Researcher: The target is the MerR-type helix-turn-helix domain of CueR, a transcriptional regulator from Vibrio cholerae serotype O1: MNISQIAKLTSLTAKSIRLYEEKGLIIPPLRSESGYRTYTQQHVDDLLLIARCRRVGFSLDECKAMLTL

The starting binder is a 122-residue nanobody: EVQLVESGGGVVQPGGSLRLSCAASGFTISRAIMYWYRQAAGIERELIASILSTGSIKYVDSVKGRFTISRDNSENTMYLQMNSLRAEDTGLYYCASMILDRRRRGTLNEYWGQGTLVTVSS

Structure prediction before any mutation:
Amino acid sequence: MNISQIAKLTSLTAKSIRLYEEKGLIIPPLRSESGYRTYTQQHVDDLLLIARCRRVGFSLDECKAMLTL
Amino acid sequence: EVQLVESGGGVVQPGGSLRLSCAASGFTISRAIMYWYRQAAGIERELIASILSTGSIKYVDSVKGRFTISRDNSENTMYLQMNSLRAEDTGLYYCASMILDRRRRGTLNEYWGQGTLVTVSS
């Protein structure tokens, strides 16, 4: 799925999703032959967890620690 | 089957204390994100406290310093110690969980208890 689809599914902005990729909270998505980021169900699940964790006020470091367990 | 069962609600005077319990079955609470919510009549549910699988804890400002979330992994039970209770703390208190799937089942699941009533009145 593309960035617009995953942003809708997670209720996140594309900017936030790219920030979380940059900060290492999600694995980098593979690129299609056309160069577009291709997201998986694993990315959706991880982003939903991050979104919930962030909404309640935990830092990016705290959310990252939770995901690496 | 995942089940969450709250207990410990009751009627208490302002300034009093209550301890709520959330007994969990069907999963291990130390591997989940656990929450306490409350709902006053006519109002949306409010998240009040949360504990991550790592043990990190957050409270909303209105309860910070008065409420303490904890868990006993050997009893698979989460607690909410509520001190210095106020009339605005009156409501139905729910525990909830979000269960992490380390093996990538492809879905996240959120589970809720039935709630326990807390009434703070003089």
């Amino acid at each position: 799925m593309n960035i617009s689809q995953i942003a809708k599914l997670t209720s996140l902005t594309a900017k936030s999703i790219r920030l979380y990729e940059e900060k290492g909270l999600i694995i980098p998505p593979l690129r299609s032959e056309s160069g577009y980021r291709t997201y998986t169900q694993q990315h959706v699940d991880d982003l939903l967890l991050i979104a919930r964790c962030r909404r309640v006020g935990f830092s990016l470091d705290e959310c990252k620690a939770m995901l690496t367990l | 089957e995942v089940q969450l069962v709250e207990s410990g609600g009751g009627v208490v005077q302002p300034g009093g204390s209550l301890r709520l319990s959330c007994a969990a079955s069907g999963f291990t609470i130390s591997r989940a994100i656990m929450y306490w919510y409350r709902q006053a009549a006519g109002i949306e549910r409010e998240l009040i406290a949360s504990i991550l699988s790592t043990g990190s804890i957050k409270y909303v400002d209105s309860v910070k310093g008065r409420f303490t979330i904890s868990r006993d992994n050997s009893e698979n039970t989460m607690y909410l110690q509520m001190n210095s209770l106020r009339a605005e703390d009156t409501g139905l208190y729910y525990c909830a969980s979000m269960i992490l799937d380390r093996r990538r089942r492809g879905t996240l699941n959120e589970y809720w208890g039935q709630g326990t009533l807390v009434t703070v009145s003089s």

How does it sit?

Modeller: Every structure and binding effect here is computed, not measured. Numbering runs sequentially along each chain, without an antibody scheme. The binder's CDR2 loop covers a largely hydrophobic patch, with Leu52 against target Cys53, Phe58, Glu62 and Met66. In CDR3, Met98, Leu100 and Leu108 surround target Leu49, while Glu110 forms a salt bridge with target Arg52. This design is our template until a candidate betters it.

Researcher: Does editing the binder, with phenylalanine in place of Leu100 and asparagine in place of Arg104, sacrifice binding strength?

Modeller: No, predicted strength is preserved. The larger ring keeps target Leu49 and reaches Met66, while Asn104 gives up the arginine's contact with target Gln42. These CDR3 changes may offset each other, and the template stays.

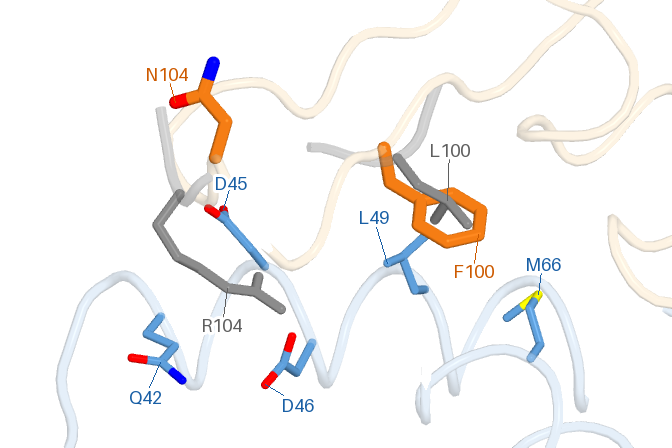
Phe100 and Asn104 with target Gln42, Leu49 and Met66, showing old side chains in gray, new ones in orange and target residues in blue. Each close-up shows one of several predicted models, with close polar atoms joined by dashes; the text follows the consensus of the predictions, so the two can differ.

Researcher: Is binding preserved, improved or reduced with asparagine in place of Thr54 and tryptophan in place of Ser56?

Modeller: Reduced, by prediction. In CDR2, Thr54 rests on target Ala65, Met66 and Leu69, and Ser56 on target Phe58. The candidate cannot be placed reliably, so crowding by tryptophan is only a guess.

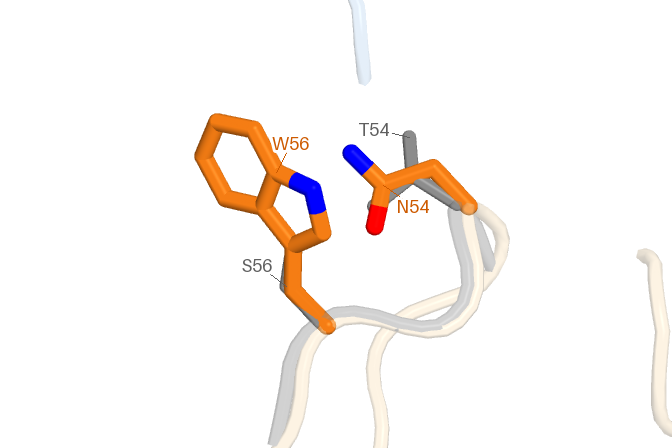
Asn54 and Trp56, with the old binder laid onto the new pose and no target residue near enough to draw.

Researcher: If the template acquires isoleucine in place of Leu52, threonine in place of Lys58 and histidine in place of Arg104, which way does binding move?

Modeller: Probably nowhere; the prediction stays flat. Ile52 keeps the leucine's four partners, as suits a similar hydrophobic side chain. Thr58 still touches target Phe58 and trades Gly57 for a hydrogen bond to the target's Val56 backbone, while His104 loses target Gln42.

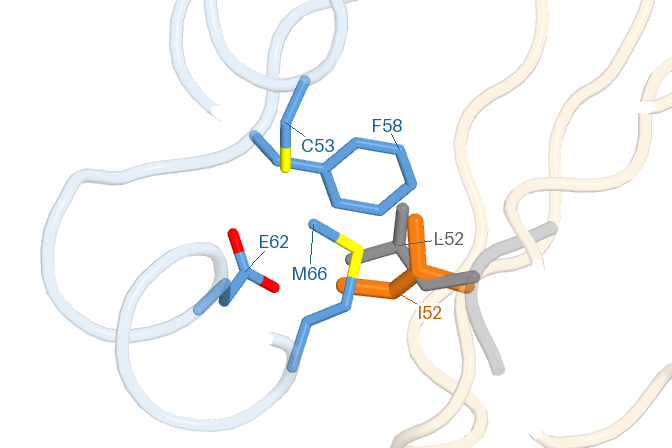
Ile52 with target Cys53, Phe58, Glu62 and Met66.

Researcher: Does proline in place of Ser53, with serine in place of Thr107, sacrifice strength?

Modeller: No, predicted strength improves, and this becomes the template. In CDR2, Pro53 settles against target Met66 and Leu69, which serine only grazes. In CDR3, Ser107 turns a marginal contact with target Asp45 into a hydrogen bond from its own backbone. Either the nonpolar packing or the bond could be responsible.

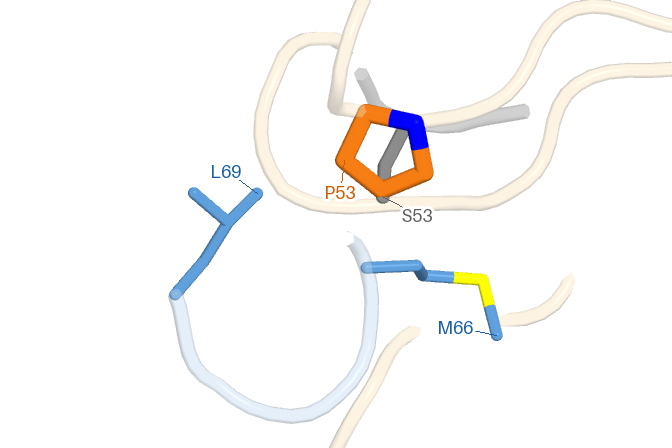
Pro53 with target Met66 and Leu69.

Researcher: Is binding preserved, improved or reduced with serine back in place of Pro53 and leucine in place of Met98?

Modeller: Slightly improved in the prediction, and both edits carry forward. Leu98 touches target Leu49 and Arg52 just as methionine does, while Ser53 loosens the contact with target Met66 and Leu69. Proline thus appears dispensable. The less flexible leucine may help, as may binder Leu52 picking up target Met66.

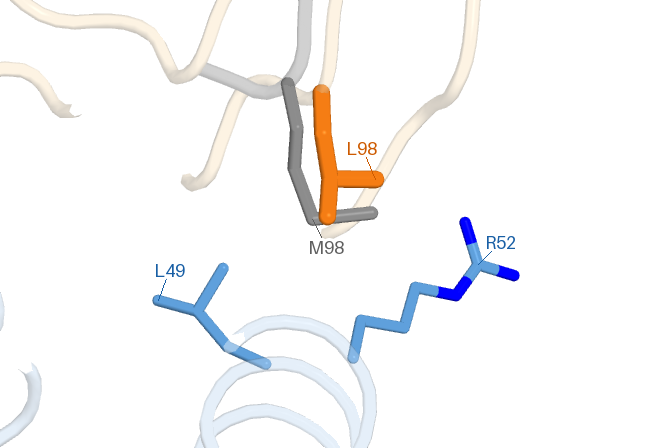
Leu98 with target Leu49 and Arg52.

Researcher: Suppose the template takes tyrosine in place of Ile99, isoleucine in place of Leu100 and proline in place of Gly106. Where does binding go?

Modeller: Upward, the prediction says, so all three CDR3 edits join the template. Ile100 keeps target Leu49 and adds Asp45. Position 99 has no stable partner before or after, and Pro106 only brushes target Gln41 and Asp45. Proline might stiffen the loop where glycine leaves it flexible, but no edit can be credited alone.

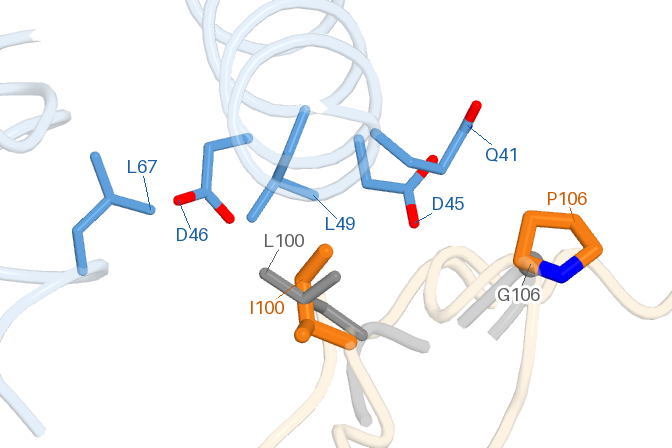
Ile100 and Pro106 with target Gln41, Asp45 and Leu49.

Researcher: Does valine in place of Ile33, with phenylalanine in place of Ser50, cost strength?

Modeller: Yes, the predicted loss is large. In the template, Ile33 of CDR1 touches target Leu49 and Met66, and Ser50 of CDR2 lies against target Phe58. No dependable pose emerges for the candidate; perhaps a ring cannot fit where serine sits.

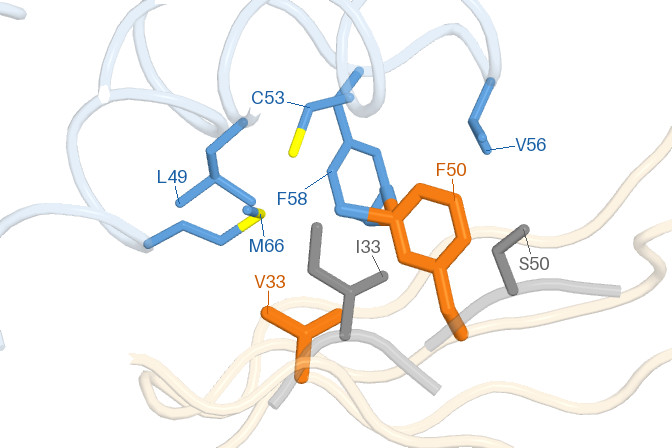
Val33 and Phe50 with target Leu49, Val56, Phe58 and Met66.

Researcher: Is binding preserved, improved or reduced with valine in place of Ile33, methionine in place of Leu98 and leucine in place of Ile100?

Modeller: Preserved, as modelled, and the template stays. Val33 keeps target Met66 and exchanges Leu49 for Cys53. Met98 retains the same partners, and Leu100 adds target Asp46. Since valine is tolerated here, Phe50 is the likelier cause of the previous loss.

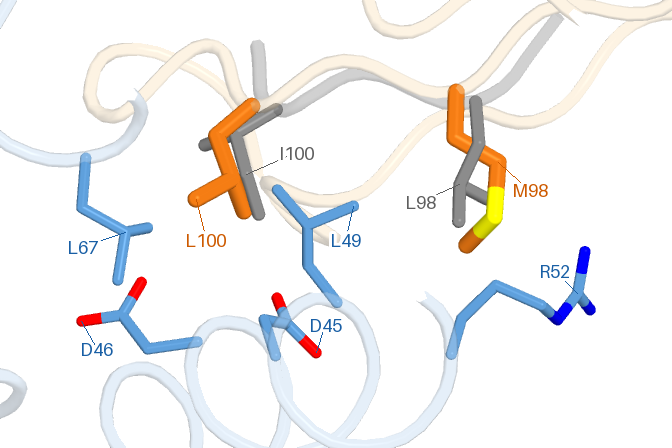
Met98 and Leu100 with target Asp45, Asp46, Leu49 and Arg52.

Researcher: With leucine in place of Ile100 and threonine in place of Ser107, which direction would binding move?

Modeller: Downward is the expectation. Ser107 hydrogen-bonds to target Asp45 through both backbone and side chain, whereas threonine keeps only the side-chain bond. Leu100 also loses that aspartate, though binder Arg105 gains a salt bridge to it. The previous candidate tolerates Leu100, so I suspect threonine's extra methyl disturbs the fit.

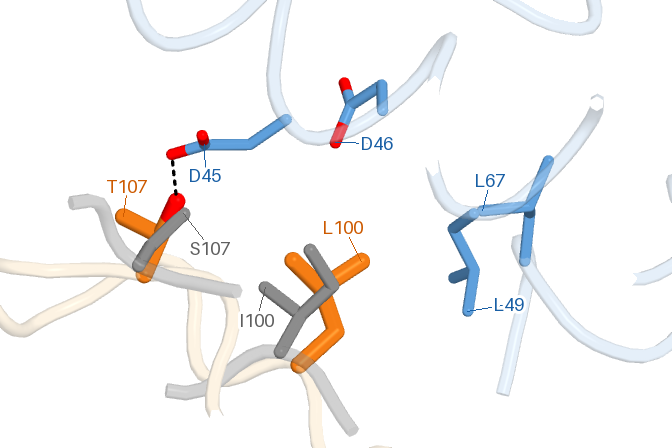
Leu100 and Thr107 with target Asp45, Asp46 and Leu49.

Researcher: Is strength sacrificed with tryptophan in place of Ser53, methionine in place of Thr54 and tyrosine in place of Ile57?

Modeller: Yes, computed strength falls. Trp53 gains packing and a hydrogen bond to the backbone of target Ala65, but Met54 leaves target Met66 and Leu69 for Glu62. Position 57 remains peripheral, and binder Leu52 loses target Cys53. The added bulk may shift CDR2 on its hydrophobic patch.

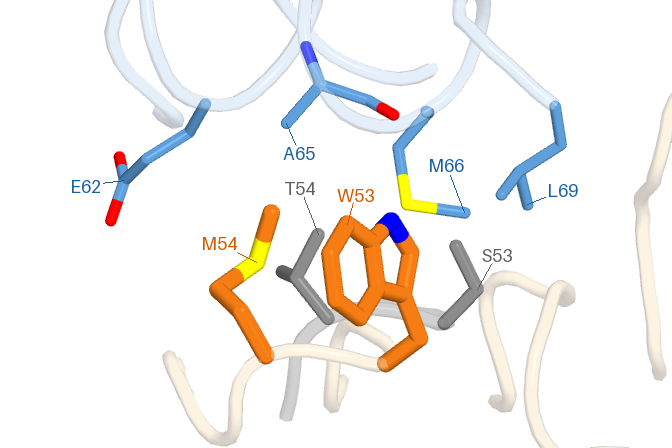
Trp53 and Met54 with target Glu62, Ala65, Met66 and Leu69.

Researcher: Is binding preserved, improved or reduced with tyrosine in place of Ile33, methionine in place of Ile57 and glutamate in place of Arg102?

Modeller: Greatly reduced, by prediction, with no trustworthy pose. The template's Arg102, in CDR3, touches target Gln42 and pairs with Asp46, which glutamate could repel. Tyrosine might also crowd the spot where Ile33 meets target Leu49 and Met66. These explanations cannot be separated here.

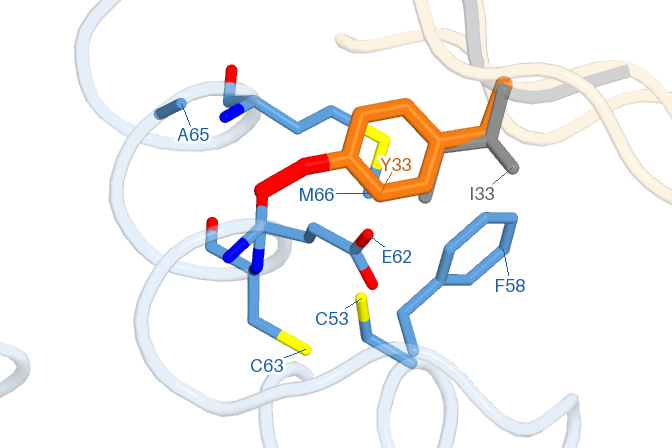
Tyr33 with target Cys53, Phe58 and Met66, the old binder laid onto the new pose.

Researcher: If the template gets methionine in place of Leu98, leucine in place of Ile100 and glutamine in place of Glu110, where does binding head?

Modeller: Probably nowhere; it is predicted to stay level. Both hydrophobic replacements still cover target Leu49. Neutral Gln110 loses the salt bridge to target Arg52, so that pairing seems dispensable, or is offset by gains such as a backbone hydrogen bond from binder Leu108 to target Asp45.

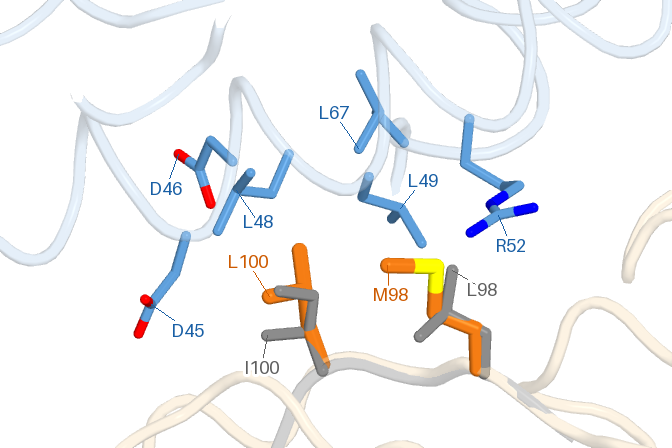
Met98 and Leu100 with target Asp45, Leu48, Leu49 and Arg52.

Researcher: Does alanine in place of Ile57, with leucine in place of Pro106, sacrifice strength?

Modeller: Yes, modelled strength drops. Before and after, position 57 only skims target Phe58, and position 106 target Gln41 and Asp45, so their own contacts do not explain it. An effect on loop shape is possible, since binder Leu47 and Lys58 both lose target Val56.

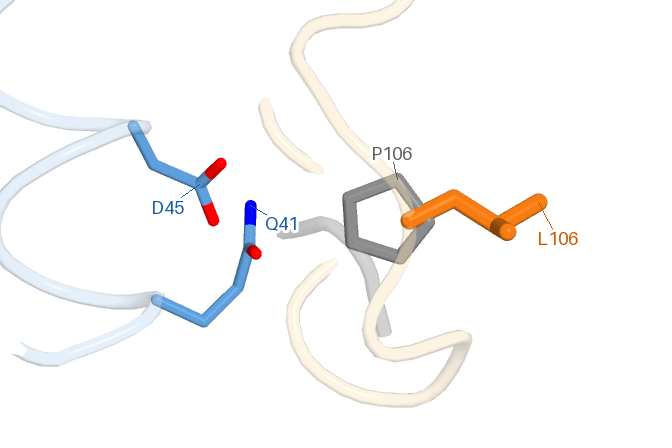
Leu106 with target Gln41 and Asp45.

Researcher: Is binding preserved, improved or reduced with leucine in place of Ser50, methionine in place of Ser53 and tyrosine in place of Leu98?

Modeller: Sharply reduced in the prediction. Leu50 adds target Val56, Met53 lies against target Met66 and Leu69, and Tyr98 keeps target Leu49 and Arg52. Yet binder Leu52 loses target Glu62 and Met66, suggesting that the larger side chains make their contacts by displacing a central one.

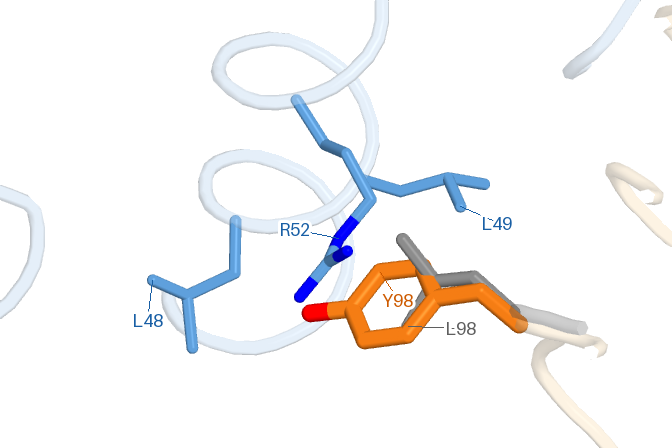
Tyr98 with target Leu48, Leu49 and Arg52.

Researcher: Given tyrosine in place of Ser50 and threonine in place of Lys58, which way would binding move?

Modeller: Far downward, as computed. Both original residues touch target Phe58, and Lys58 also meets target Val56, but the candidate's placement is too uncertain to compare. Thr58 is tolerated in an earlier combination, which again points toward bulk at position 50.

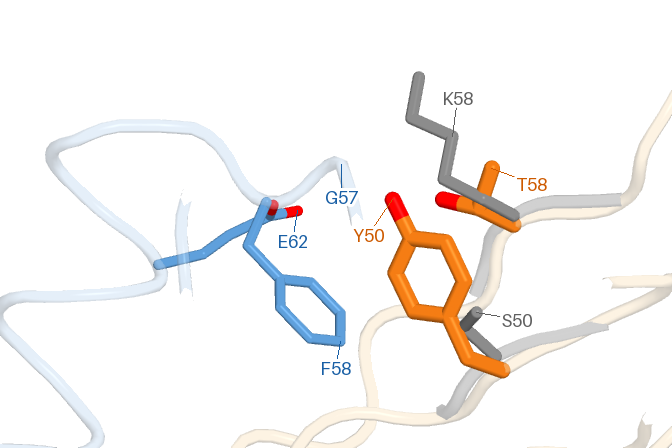
Tyr50 and Thr58 with target Gly57, Phe58 and Glu62, the old binder laid onto the new pose.

Researcher: Does isoleucine in place of Ser50, with arginine in place of Ser107, give up strength?

Modeller: Yes, a great deal of predicted strength. Arg107 reaches target Gln42 and forms a salt bridge with Asp46, but forfeits both hydrogen bonds to target Asp45. Ile50 adds target Val56 while binder Leu52 loses target Cys53 and Glu62. Either disruption could outweigh the gains.

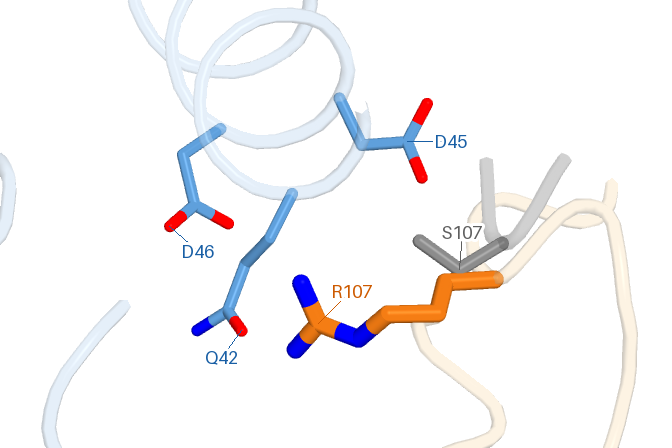
Arg107 with target Gln42, Asp45 and Asp46.

Researcher: Is binding preserved, improved or reduced with isoleucine in place of Leu52, arginine in place of Leu108 and serine in place of Glu110?

Modeller: Heavily reduced, by prediction. Arg108 keeps target Leu48 but leaves Asp45 and Leu49, reaching the backbone of target Lys8 and Leu9. Ile52 loses target Cys53, and Ser110 holds target Arg52 by a hydrogen bond instead of a salt bridge. Earlier candidates tolerate Ile52 and loss of that bridge, making the charge at hydrophobic position 108 the leading suspect.

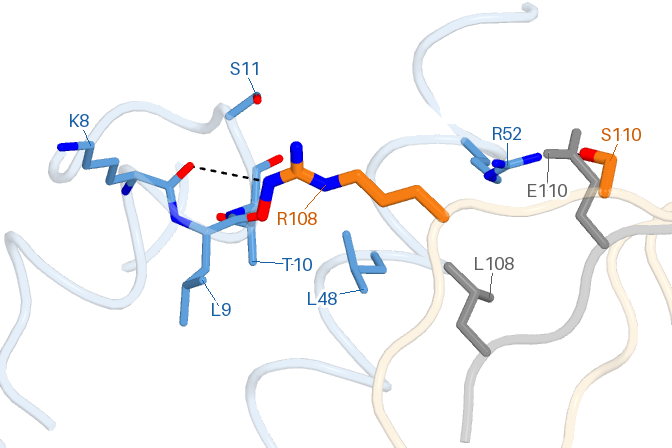
Arg108 and Ser110 with target Lys8, Leu9, Leu48 and Arg52, the old binder laid onto the new pose.

Researcher: If the template acquires histidine in place of Leu98 and threonine in place of Arg102, where does binding go?

Modeller: Probably nowhere; the prediction is about the same. His98 keeps target Arg52 but loses Leu49, and Thr102 drops both target Gln42 and the salt bridge to Asp46. The contacts do not explain why this costs so little.

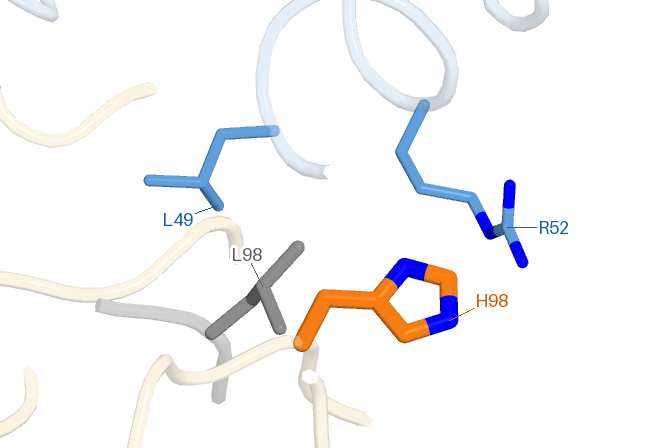
His98 with target Leu49 and Arg52.

Researcher: Which design comes out best overall?

Modeller: The template carrying Leu98, Tyr99, Ile100, Pro106 and Ser107. It is predicted to bind far better than the start, with moderate confidence in its interface: EVQLVESGGGVVQPGGSLRLSCAASGFTISRAIMYWYRQAAGIERELIASILSTGSIKYVDSVKGRFTISRDNSENTMYLQMNSLRAEDTGLYYCASLYIDRRRRPSLNEYWGQGTLVTVSS

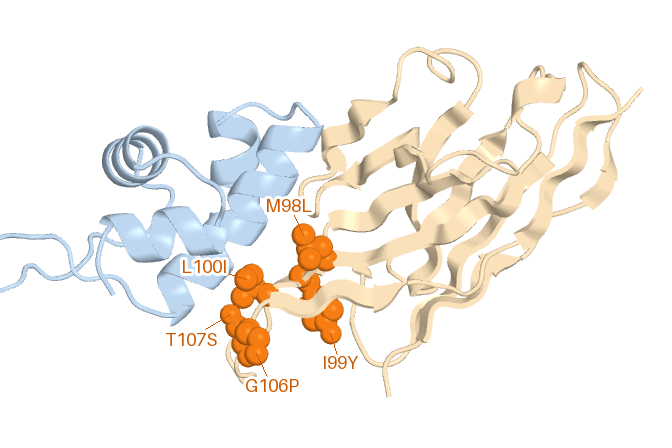
The final complex, with the target pale blue, the binder pale orange and side chains that differ from the start as orange spheres.

Researcher: What does this target want from a binder?

Modeller: The predictions favor medium-sized hydrophobic side chains on two neighboring patches. Binder Ile33 and Leu52, helped by Thr54, cover the region around target Cys53, Phe58 and Met66. Binder Leu98, Ile100 and Leu108 gather around target Leu49, although position 98 also accepts methionine or histidine. The predictions also favor binder Pro106 followed by Ser107, which hydrogen-bonds to target Asp45. The salt bridges from binder Arg102 and Glu110 each appear optional.

They disfavor enlarging binder Ser50 beside target Phe58, as every candidate that does so fares far worse. With less certainty, because the edits come in groups, they also argue against bulky replacements at binder positions 33, 54 and 56, glutamate at 102, and arginine at 107 or 108.